# Redesigning a nanobody against 5-formyltetrahydrofolate cyclo-ligase

The target is 5-formyltetrahydrofolate cyclo-ligase from Rhodohalobacter, an enzyme of folate metabolism. The site is a largely helical surface where aromatic and aliphatic side chains lie among glutamates. The binder is a 122-residue nanobody.

Target sequence: MSSTELKSQKKAVRKHFLQVRSNISDQDKNKANQRIFESVIELEQFKSAETIHIYASMEERNEVDTFHLIEYSLEAGKKVLVPVMQKDAKLIHCEIGSINSFEKNSWGVPEPIDQTPAESCNPDVIFVPMVAGDLEKNRIGYGKGYYDRFLKSVSGTKIGLLFEKQLSTKKLPTGPFDVALDLLITENQTIV

Starting nanobody: QVQLQESGGGLVQAGGSLRLSCAAAGRTDSIVIMGWFRQAPGKEREFVGTMLWKSGRPYYADSVKGRFIISRDNAKNTVYLQMNSLKPEDTAVYYCAAYVGGSRRKRSLRYWGQGTQVTVSS

Predicted starting complex, target first:
């Protein structure tokens, strides 16, 4: 499959699952978010993790809520690293000490107030945002390549969070540079 | 290592109120979250509300938001559930839960109470 054909297939899948996600009712999302939270805090890889890496979720994108999990992690004494998008598909990783350490930028994106990069980024667990996942733990993200680069550089457990309806029954289009995850967690199941 | 004791259940008419308590004993110094779940006859246990212990931030199921208020007494390691405007569909066994730990030095563990029956008559 050519690179152009792969990009076109990913774009079509992304559009479809963004629409599917946008149609999930607020009530179903709220219930799903709580069930995902409960599944994560019971996961052995999470329970033993001392450092986690976790995205700050955007409600406007209908992402799985991560702020409950961020607050839990801080209160449980875990070191919490949050990515900040930079130019050229690069991430910096900032340690936060409080849920009050976020503010929304002009596009509504939650970001750490203090964006000093952490001295190191060796998380035990990495939570990965996605638009779609499949049963082989492949993912379709937002198409910018931020996580594909980052995930190659870390050895921690890579966990995808998604609503059940974002789980494809068909194998997702993938290329040689895509990184499959270690686990996917929906409100209904954990895929290992 | 953590023991949970619920109290305050009972029979109440629709529109009434009840207050549940759950006291934690034992090794309580690493409690991260405490709260409430419920199980109606023939249904799965469902989330009602929890509270992060340090911040006091509550989280509620949509079905109880605005009617139920979770609160705490840190000195007594006790969480409360004030249930107002009760409906027959609130009839269930209410379970206290606590989550402890969450660092490599100590695994996170979830503890359950034995449950307390709440019955709301129409």
């Amino acid at each position: 499959m050519s690179s152009t054909e792969l990009k076109s297939q990913k774009k079509a899948v992304r559009k479809h699952f963004l629409q599917v996600r946008s149609n999930i009712s607020d009530q179903d999302k709220n219930k799903a978010n709580q069930r995902i939270f409960e599944s994560v805090i019971e996961l052995e890889q999470f329970k033993s993790a001392e450092t986690i890496h976790i995205y700050a979720s955007m409600e406007e994108r209908n992402e799985v809520d991560t702020f409950h999990l961020i607050e839990y992690s801080l209160e449980a004494g875990k070191k919490v690293l949050v990515p900040v998008m930079q130019k050229d598909a690069k991430l910096i990783h900032c340690e936060i000490g409080s849920i009050n350490s976020f503010e929304k930028n002009s596009w509504g994106v939650p970001e750490p107030i203090d964006q000093t990069p952490a001295e190191s980024c060796n998380p035990d667990v990495i939570f990965v945002p996605m638009v779609a996942g499949d049963l082989e733990k492949n993912r379709i993200g937002y198409g910018k390549g931020y996580y594909d680069r980052f995930l190659k550089s870390v050895s921690g457990t890579k966990i995808g969070l998604l609503f059940e309806k974002q789980l494809s029954t068909k194998k997702l289009p993938t290329g040689p540079f895509d990184v499959a995850l270690d686990l996917l967690i929906t409100e209904n199941q954990t895929i290992v | 290592q953590v023991q949970l004791q619920e109290s305050g259940g009972g029979l109440v008419q629709a529109g009434g109120s009840l207050r549940l308590s759950c006291a934690a004993a034992g090794r309580t110094d690493s409690i991260v979250i405490m709260g409430w779940f419920r199980q109606a006859p023939g249904k799965e246990r469902e989330f009602v509300g929890t509270m992060l212990w340090k911040s006091g931030r509550p989280y509620y199921a949509d079905s109880v938001k605005g009617r139920f208020i979770i609160s705490r007494d840190n000195a007594k390691n006790t969480v409360y559930l004030q249930m107002n405007s009760l409906k027959p569909e609130d009839t269930a066994v209410y379970y206290c839960a606590a989550y402890v730990g969450g660092s490599r030095r100590k695994r996170s563990l979830r503890y359950w109470g034995q449950g307390t029956q709440v019955t709301v008559s129409s």

Numbering runs sequentially along each chain, without an antibody scheme. Every structure and binding effect described here is computed, not measured.

At the start, the nanobody's CDR1 loop rests on target Phe37, Tyr72, Glu75 and Ala76, while CDR2 runs along His68, Glu71, Tyr72 and Glu75. CDR3 reaches target Ile41, Glu42 and Glu44, and the framework meets Asn30, Gln34 and Glu38. Each step makes one or more replacements in the nanobody and is compared with the parent sequence, the best design up to that point.

## Step 1: Leu52Thr + Ser103Ala

This pair is predicted to bind much worse. In the parent sequence, CDR2's Leu52 lies against target Glu71, Tyr72 and Glu75, while CDR3's Ser103 has no consistent contact. The variant yields no reliable model of the complex, so its contacts are unknown. Losing leucine's hydrophobic bulk is a plausible cause, but the two replacements cannot be separated. Both are dropped.

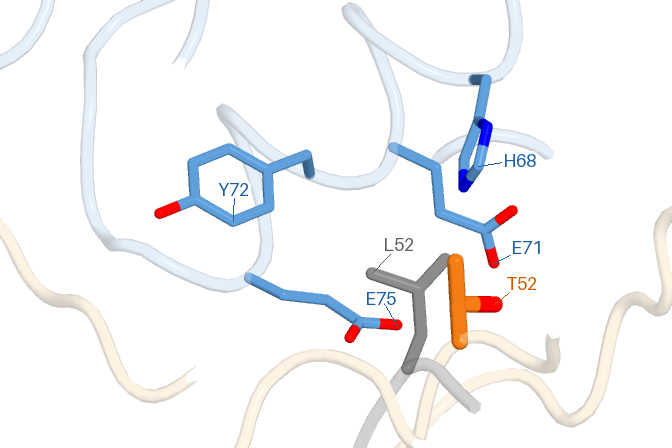
Leu52Thr beside target His68, Glu71, Tyr72 and Glu75, with the old side chain in gray, the new one in orange and target residues in blue. Only one of the repeated predictions is pictured each time, with dashes for its possible hydrogen bonds; the description keeps to bonds found in a majority of the models.

## Step 2: Leu52Phe

Leu52Phe is predicted to bind more tightly. Phenylalanine keeps leucine's contacts with target Glu71, Tyr72 and Glu75 and also reaches His68. Its broad ring probably covers more of the target's aromatic side chains and the nonpolar stems of the glutamates. Although binder Arg110 stops packing against target Glu42, this design becomes the parent sequence.

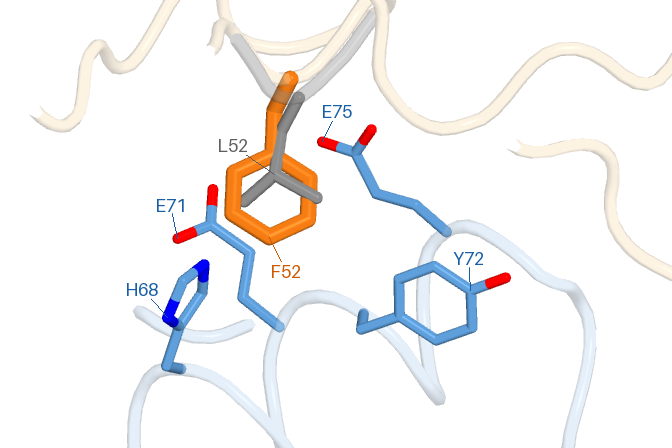
Leu52Phe with target His68, Glu71, Tyr72 and Glu75.

## Step 3: Phe52Ser

Serine here is predicted to be strongly deleterious. Of the ring's partners on the target, only Glu71 remains. Binder Arg57 also loses its salt bridge to Glu71, and new contacts elsewhere, including a hydrogen bond from binder Thr50 to target His68, do not appear to compensate. Together, the variants at position 52 suggest a need for a large hydrophobic side chain. Phe52 stays.

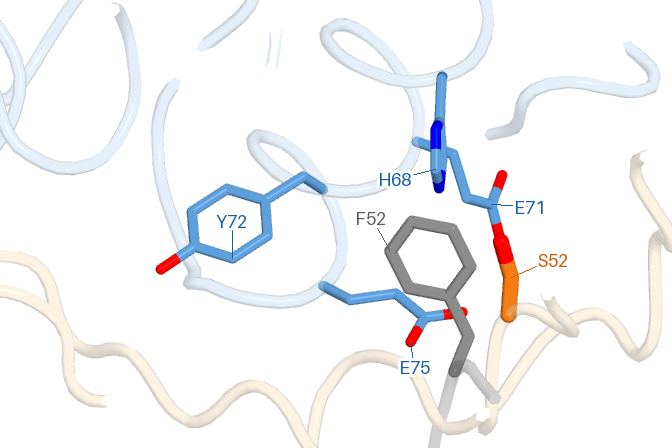
Phe52Ser with target His68, Glu71, Tyr72 and Glu75.

## Step 4: Arg57Lys + Gly102Tyr + Arg104Glu

The triple variant is predicted to bind far more weakly. In CDR2, Lys57 preserves the salt bridge to target Glu71 but loses arginine's packing there. In CDR3, Gly102 only grazes target Lys47 and Ala76, and tyrosine finds no lasting partner. Position 104 has none before or after. These small contact changes do not explain so large a drop, and all three replacements are discarded.

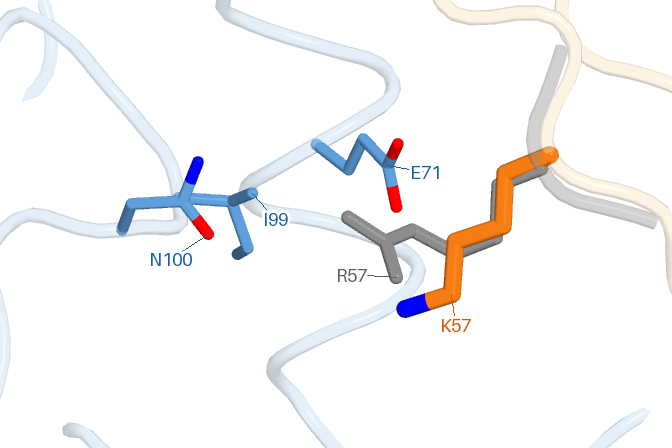
Arg57Lys near target Glu71, Ile99 and Asn100.

## Step 5: Tyr99Arg + Arg110Asp

These CDR3 replacements are predicted to bind much worse. Where Tyr99 simply leans on target Ile41, Arg99 packs against Ile41 and Tyr72, hydrogen-bonds to Tyr72 and the Ile41 backbone, and pairs with Glu42. However, Asp110 turns a salt bridge with Glu42 into a close meeting of negative charges, and binder Ile33 loses touch with target Phe37. Repulsion may outweigh the new contacts, though neither replacement is tested alone. The parent sequence stands.

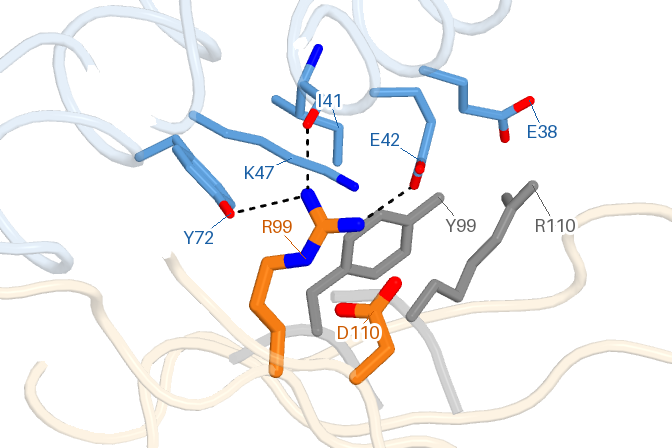
Tyr99Arg and Arg110Asp among target Glu38, Ile41, Glu42, Lys47 and Tyr72.

## Step 6: Ile33Leu

This CDR1 replacement is predicted to be neutral. Leucine sits against target Phe37 and Tyr72 just as isoleucine does, suggesting that these rings accept either branching pattern in a hydrophobic side chain of this size. The parent sequence keeps Ile33.

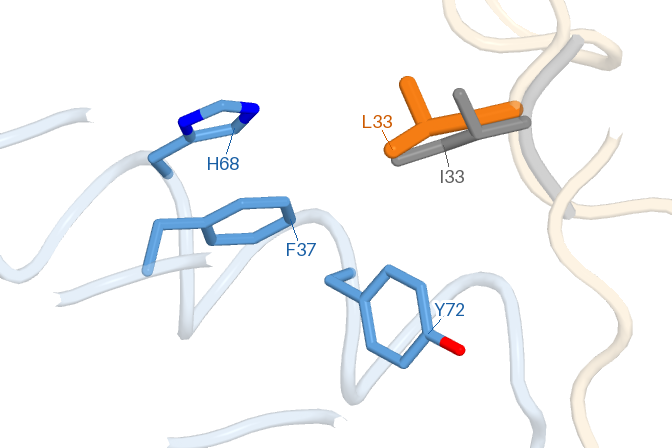
Ile33Leu beside target Phe37, His68 and Tyr72.

## Step 7: Val32Ile + Gly101Asn

Together, these are predicted to bind better. In CDR1, Ile32 keeps valine's contacts with target Tyr72, Glu75 and Ala76 while adding a little bulk. In CDR3, Gly101 scarcely reaches Ala76, whereas Asn101 packs against it and hydrogen-bonds to its backbone. Either snugger packing or the new bond could explain the gain, which comes despite binder Lys54 losing its backbone hydrogen bond to target Glu75. Both replacements are carried forward.

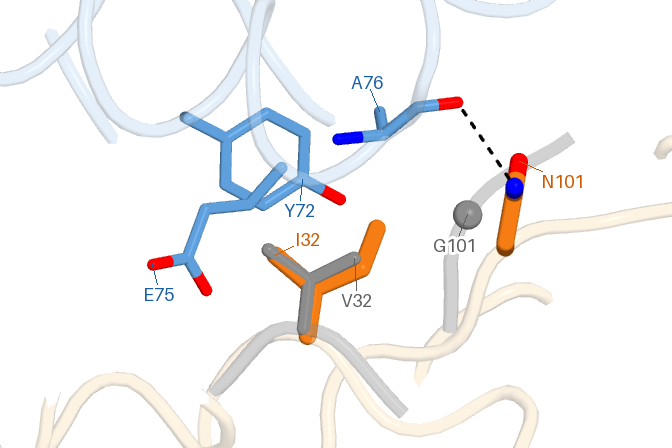
Val32Ile and Gly101Asn with target Tyr72, Glu75 and Ala76.

## Step 8: Lys106Arg

Predicted binding is essentially unchanged by Lys106Arg. This CDR3 lysine rests on target Ser48, while arginine only brushes Glu44. Neighboring binder residues gain hydrogen bonds, Arg107 to target Lys47 and Ser108 to Glu42, so the loop seems to trade contacts without a net benefit. Lys106 remains.

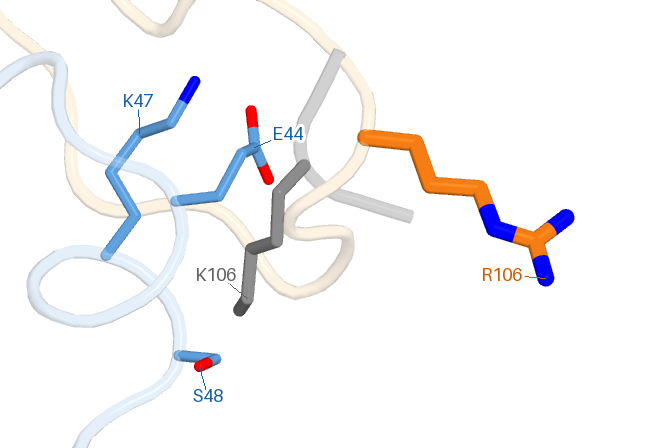
Lys106Arg near target Glu44, Lys47 and Ser48.

## Step 9: Arg110Lys

Arg110Lys is predicted to bind about as well as the parent sequence. Lysine maintains the salt bridge with target Glu42 and packs against it, while binder Tyr99 gains contacts with target Glu42 and Tyr72. Positive charge seems to matter more here than which side chain supplies it. Arg110 is retained.

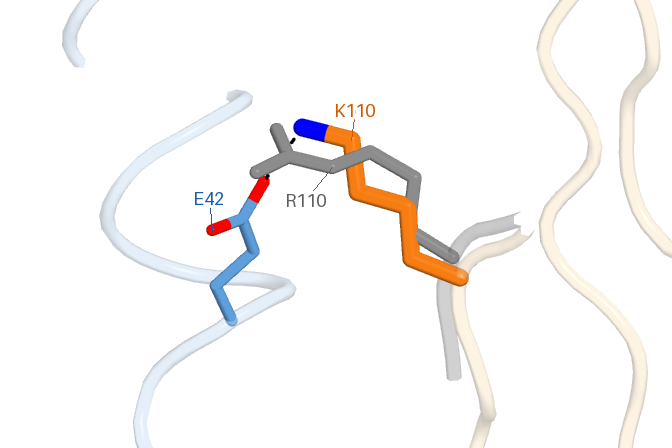
Arg110Lys facing target Glu42.

## Step 10: Ile33Leu + Ser108Gln + Leu109Glu

This combination is predicted to be beneficial. Leu33 again preserves the contacts with target Phe37 and Tyr72. In CDR3, Ser108 has no stable partner, but Gln108 packs against target Lys47, Tyr72 and Ala76, hydrogen-bonds to Lys78, and makes a backbone-to-backbone hydrogen bond with Lys47. Glu109 gives up leucine's contact with Lys47. Elsewhere, binder Lys54 regains its bond to target Glu75, Tyr59 bonds to Glu71, and Tyr99 reaches Tyr72.

Since Ile33Leu alone was predicted to be neutral in an earlier background, the CDR3 pair is the likelier source of the gain. Glutamine's length and polar tip suit this mixed surface, but its contribution is not isolated. All three enter the parent sequence.

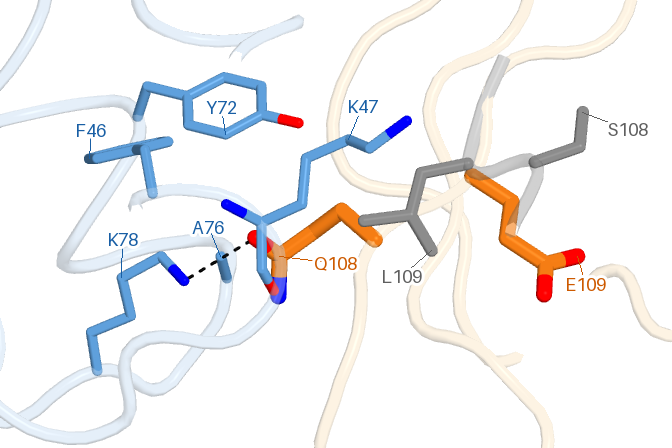
Ser108Gln and Leu109Glu with target Phe46, Lys47, Tyr72, Ala76 and Lys78, the old binder laid onto the new pose.

## Step 11: Arg57Asn + Tyr99Asp

The predicted effect of this pair is neutral. Asn57 swaps arginine's salt bridge and packing with target Glu71 for a hydrogen bond. Asp99 loses target Ile41 but still touches Tyr72 and now hydrogen-bonds to it. Binder Arg110 switches from target Glu42 to Glu38, and Leu33 loses target Phe37. The new polar contacts may offset the losses, and neither replacement is kept.

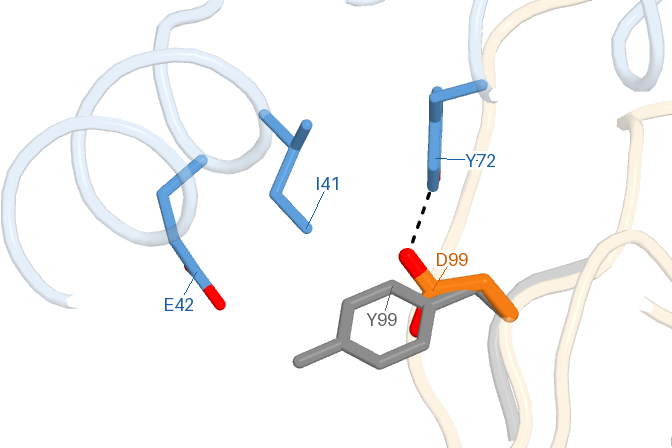
Tyr99Asp near target Ile41, Glu42 and Tyr72.

## Step 12: Pro58Leu + Tyr99Asp + Arg104Glu

This variant is predicted to bind neither better nor worse. Position 58 in CDR2 and position 104 in CDR3 lack persistent target contacts before and after, which may explain their tolerance. Asp99 again exchanges target Ile41 for a hydrogen bond to Tyr72, and binder Arg110 adds a salt bridge to target Glu38. The parent sequence is unchanged.

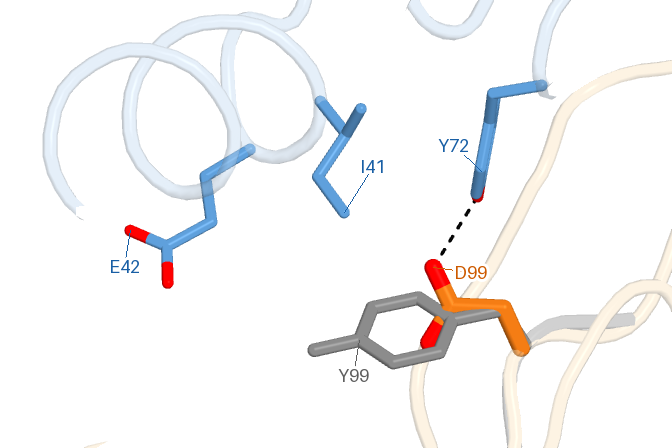
Tyr99Asp with target Ile41, Glu42 and Tyr72.

## Step 13: Arg57Asn + Lys106Arg

These two are predicted to leave binding much the same. Asn57 both packs against and hydrogen-bonds to target Glu71, apparently standing in for the salt bridge. Position 106 is peripheral, with lysine skimming target Lys47 and Ser48 and arginine skimming only Lys47. Neither is adopted.

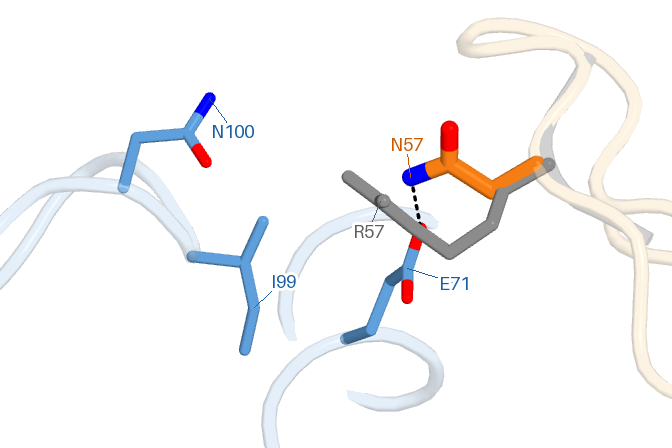
Arg57Asn near target Glu71, Ile99 and Asn100.

## Step 14: Tyr99Asp + Arg104Glu + Lys106Arg

The set is predicted to be neutral. Asp99 leaves target Ile41 and bonds to Tyr72, Glu104 has no regular partner, and Arg106 makes only glancing contacts. As in every design with Asp99, binder Leu33 loses target Phe37 and Arg110 pairs with Glu38, here at the expense of Glu42. This looks like an even trade, and the parent sequence stays.

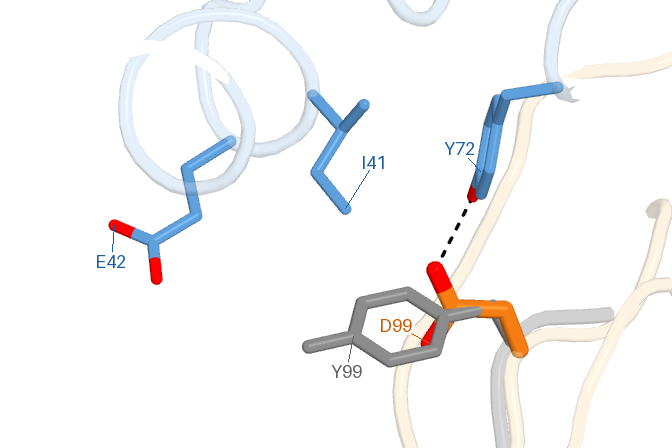
Tyr99Asp beside target Ile41, Glu42 and Tyr72.

## Step 15: Leu33Phe + Ser55Ala + Tyr59Asp

This trio is predicted to bind far more weakly. Phe33 adds target Ile41 to its contacts with Phe37 and Tyr72, but CDR2 loses ground. Ala55 lacks serine's hydroxyl bonds to target Glu71 and Glu75, keeping only the backbone bond to Glu75. Asp59 hydrogen-bonds to target His68 but loses tyrosine's packing there and its bond to Glu71. Binder Phe52 also loses His68. The depleted CDR2 network is a likely cause, although crowding by Phe33 cannot be excluded. All three are dropped.

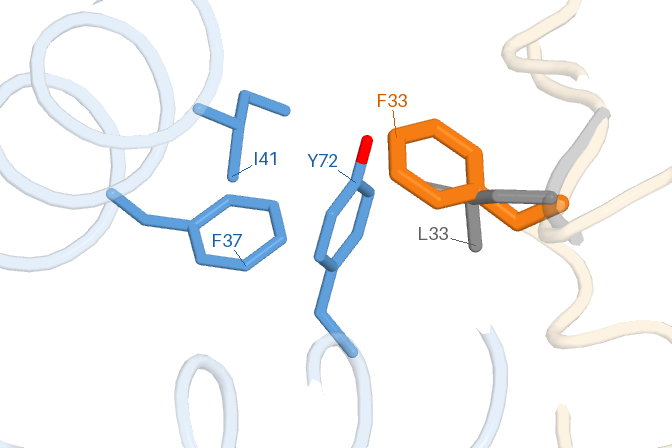
Leu33Phe with target Phe37, Ile41 and Tyr72.

## Step 16: Arg57Asn

On its own, Arg57Asn is predicted to be neutral. Asparagine keeps the packing against target Glu71 and offers a hydrogen bond in place of the salt bridge, so the charge appears dispensable. Arg57 stays. With Arg104Glu also tolerated in other combinations, Gly102Tyr becomes a suspect for the drop in step 4, though it is never tested alone.

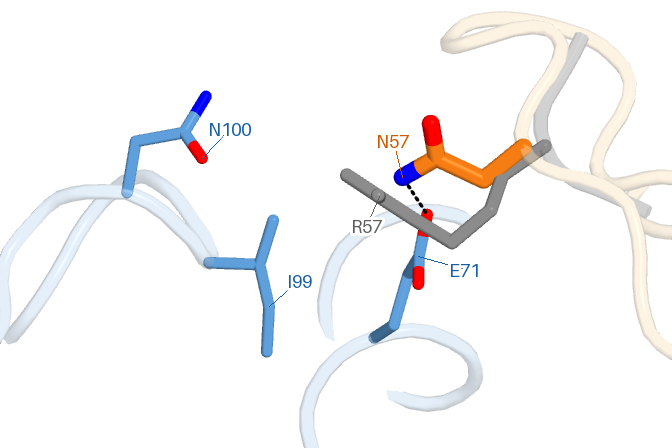
Arg57Asn with target Glu71, Ile99 and Asn100.

## The resulting design

The best design is the one from step 10, carrying Val32Ile + Ile33Leu + Leu52Phe + Gly101Asn + Ser108Gln + Leu109Glu. It is predicted to bind much more tightly than the starting nanobody, and its interface is modelled with confidence.

Final nanobody: QVQLQESGGGLVQAGGSLRLSCAAAGRTDSIILMGWFRQAPGKEREFVGTMFWKSGRPYYADSVKGRFIISRDNAKNTVYLQMNSLKPEDTAVYYCAAYVNGSRRKRQERYWGQGTQVTVSS

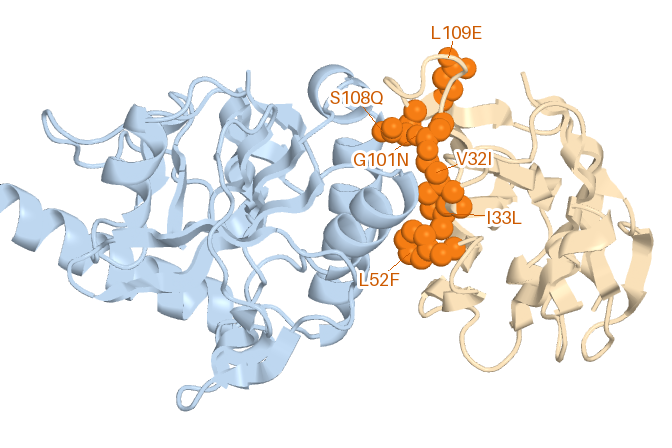
The whole final complex, with the target in pale blue, the binder in pale orange and side chains that differ from the start as orange spheres.

## What this target wants from a binder

The predictions favor hydrophobic cover around target Tyr72. The clearest preference is for a large ring at binder position 52, spanning target His68, Glu71, Tyr72 and Glu75, supported by aliphatic side chains at binder positions 32 and 33.

Around that core, they favor hydrogen-bonding partners: binder Ser55 and Tyr59 for target Glu71 and Glu75, Asn101 for the Ala76 backbone, and Gln108 for Lys47 and Lys78, although these are only tested in groups. Binder position 110 suits arginine or lysine opposite target Glu42. Position 57 accepts arginine or asparagine, and positions 58, 99, 104 and 106 show some latitude.

The predictions argue against a small polar residue at binder position 52 and, less conclusively, against an acid at 110, a bulky residue at 102, or stripping CDR2 of its hydroxyl groups.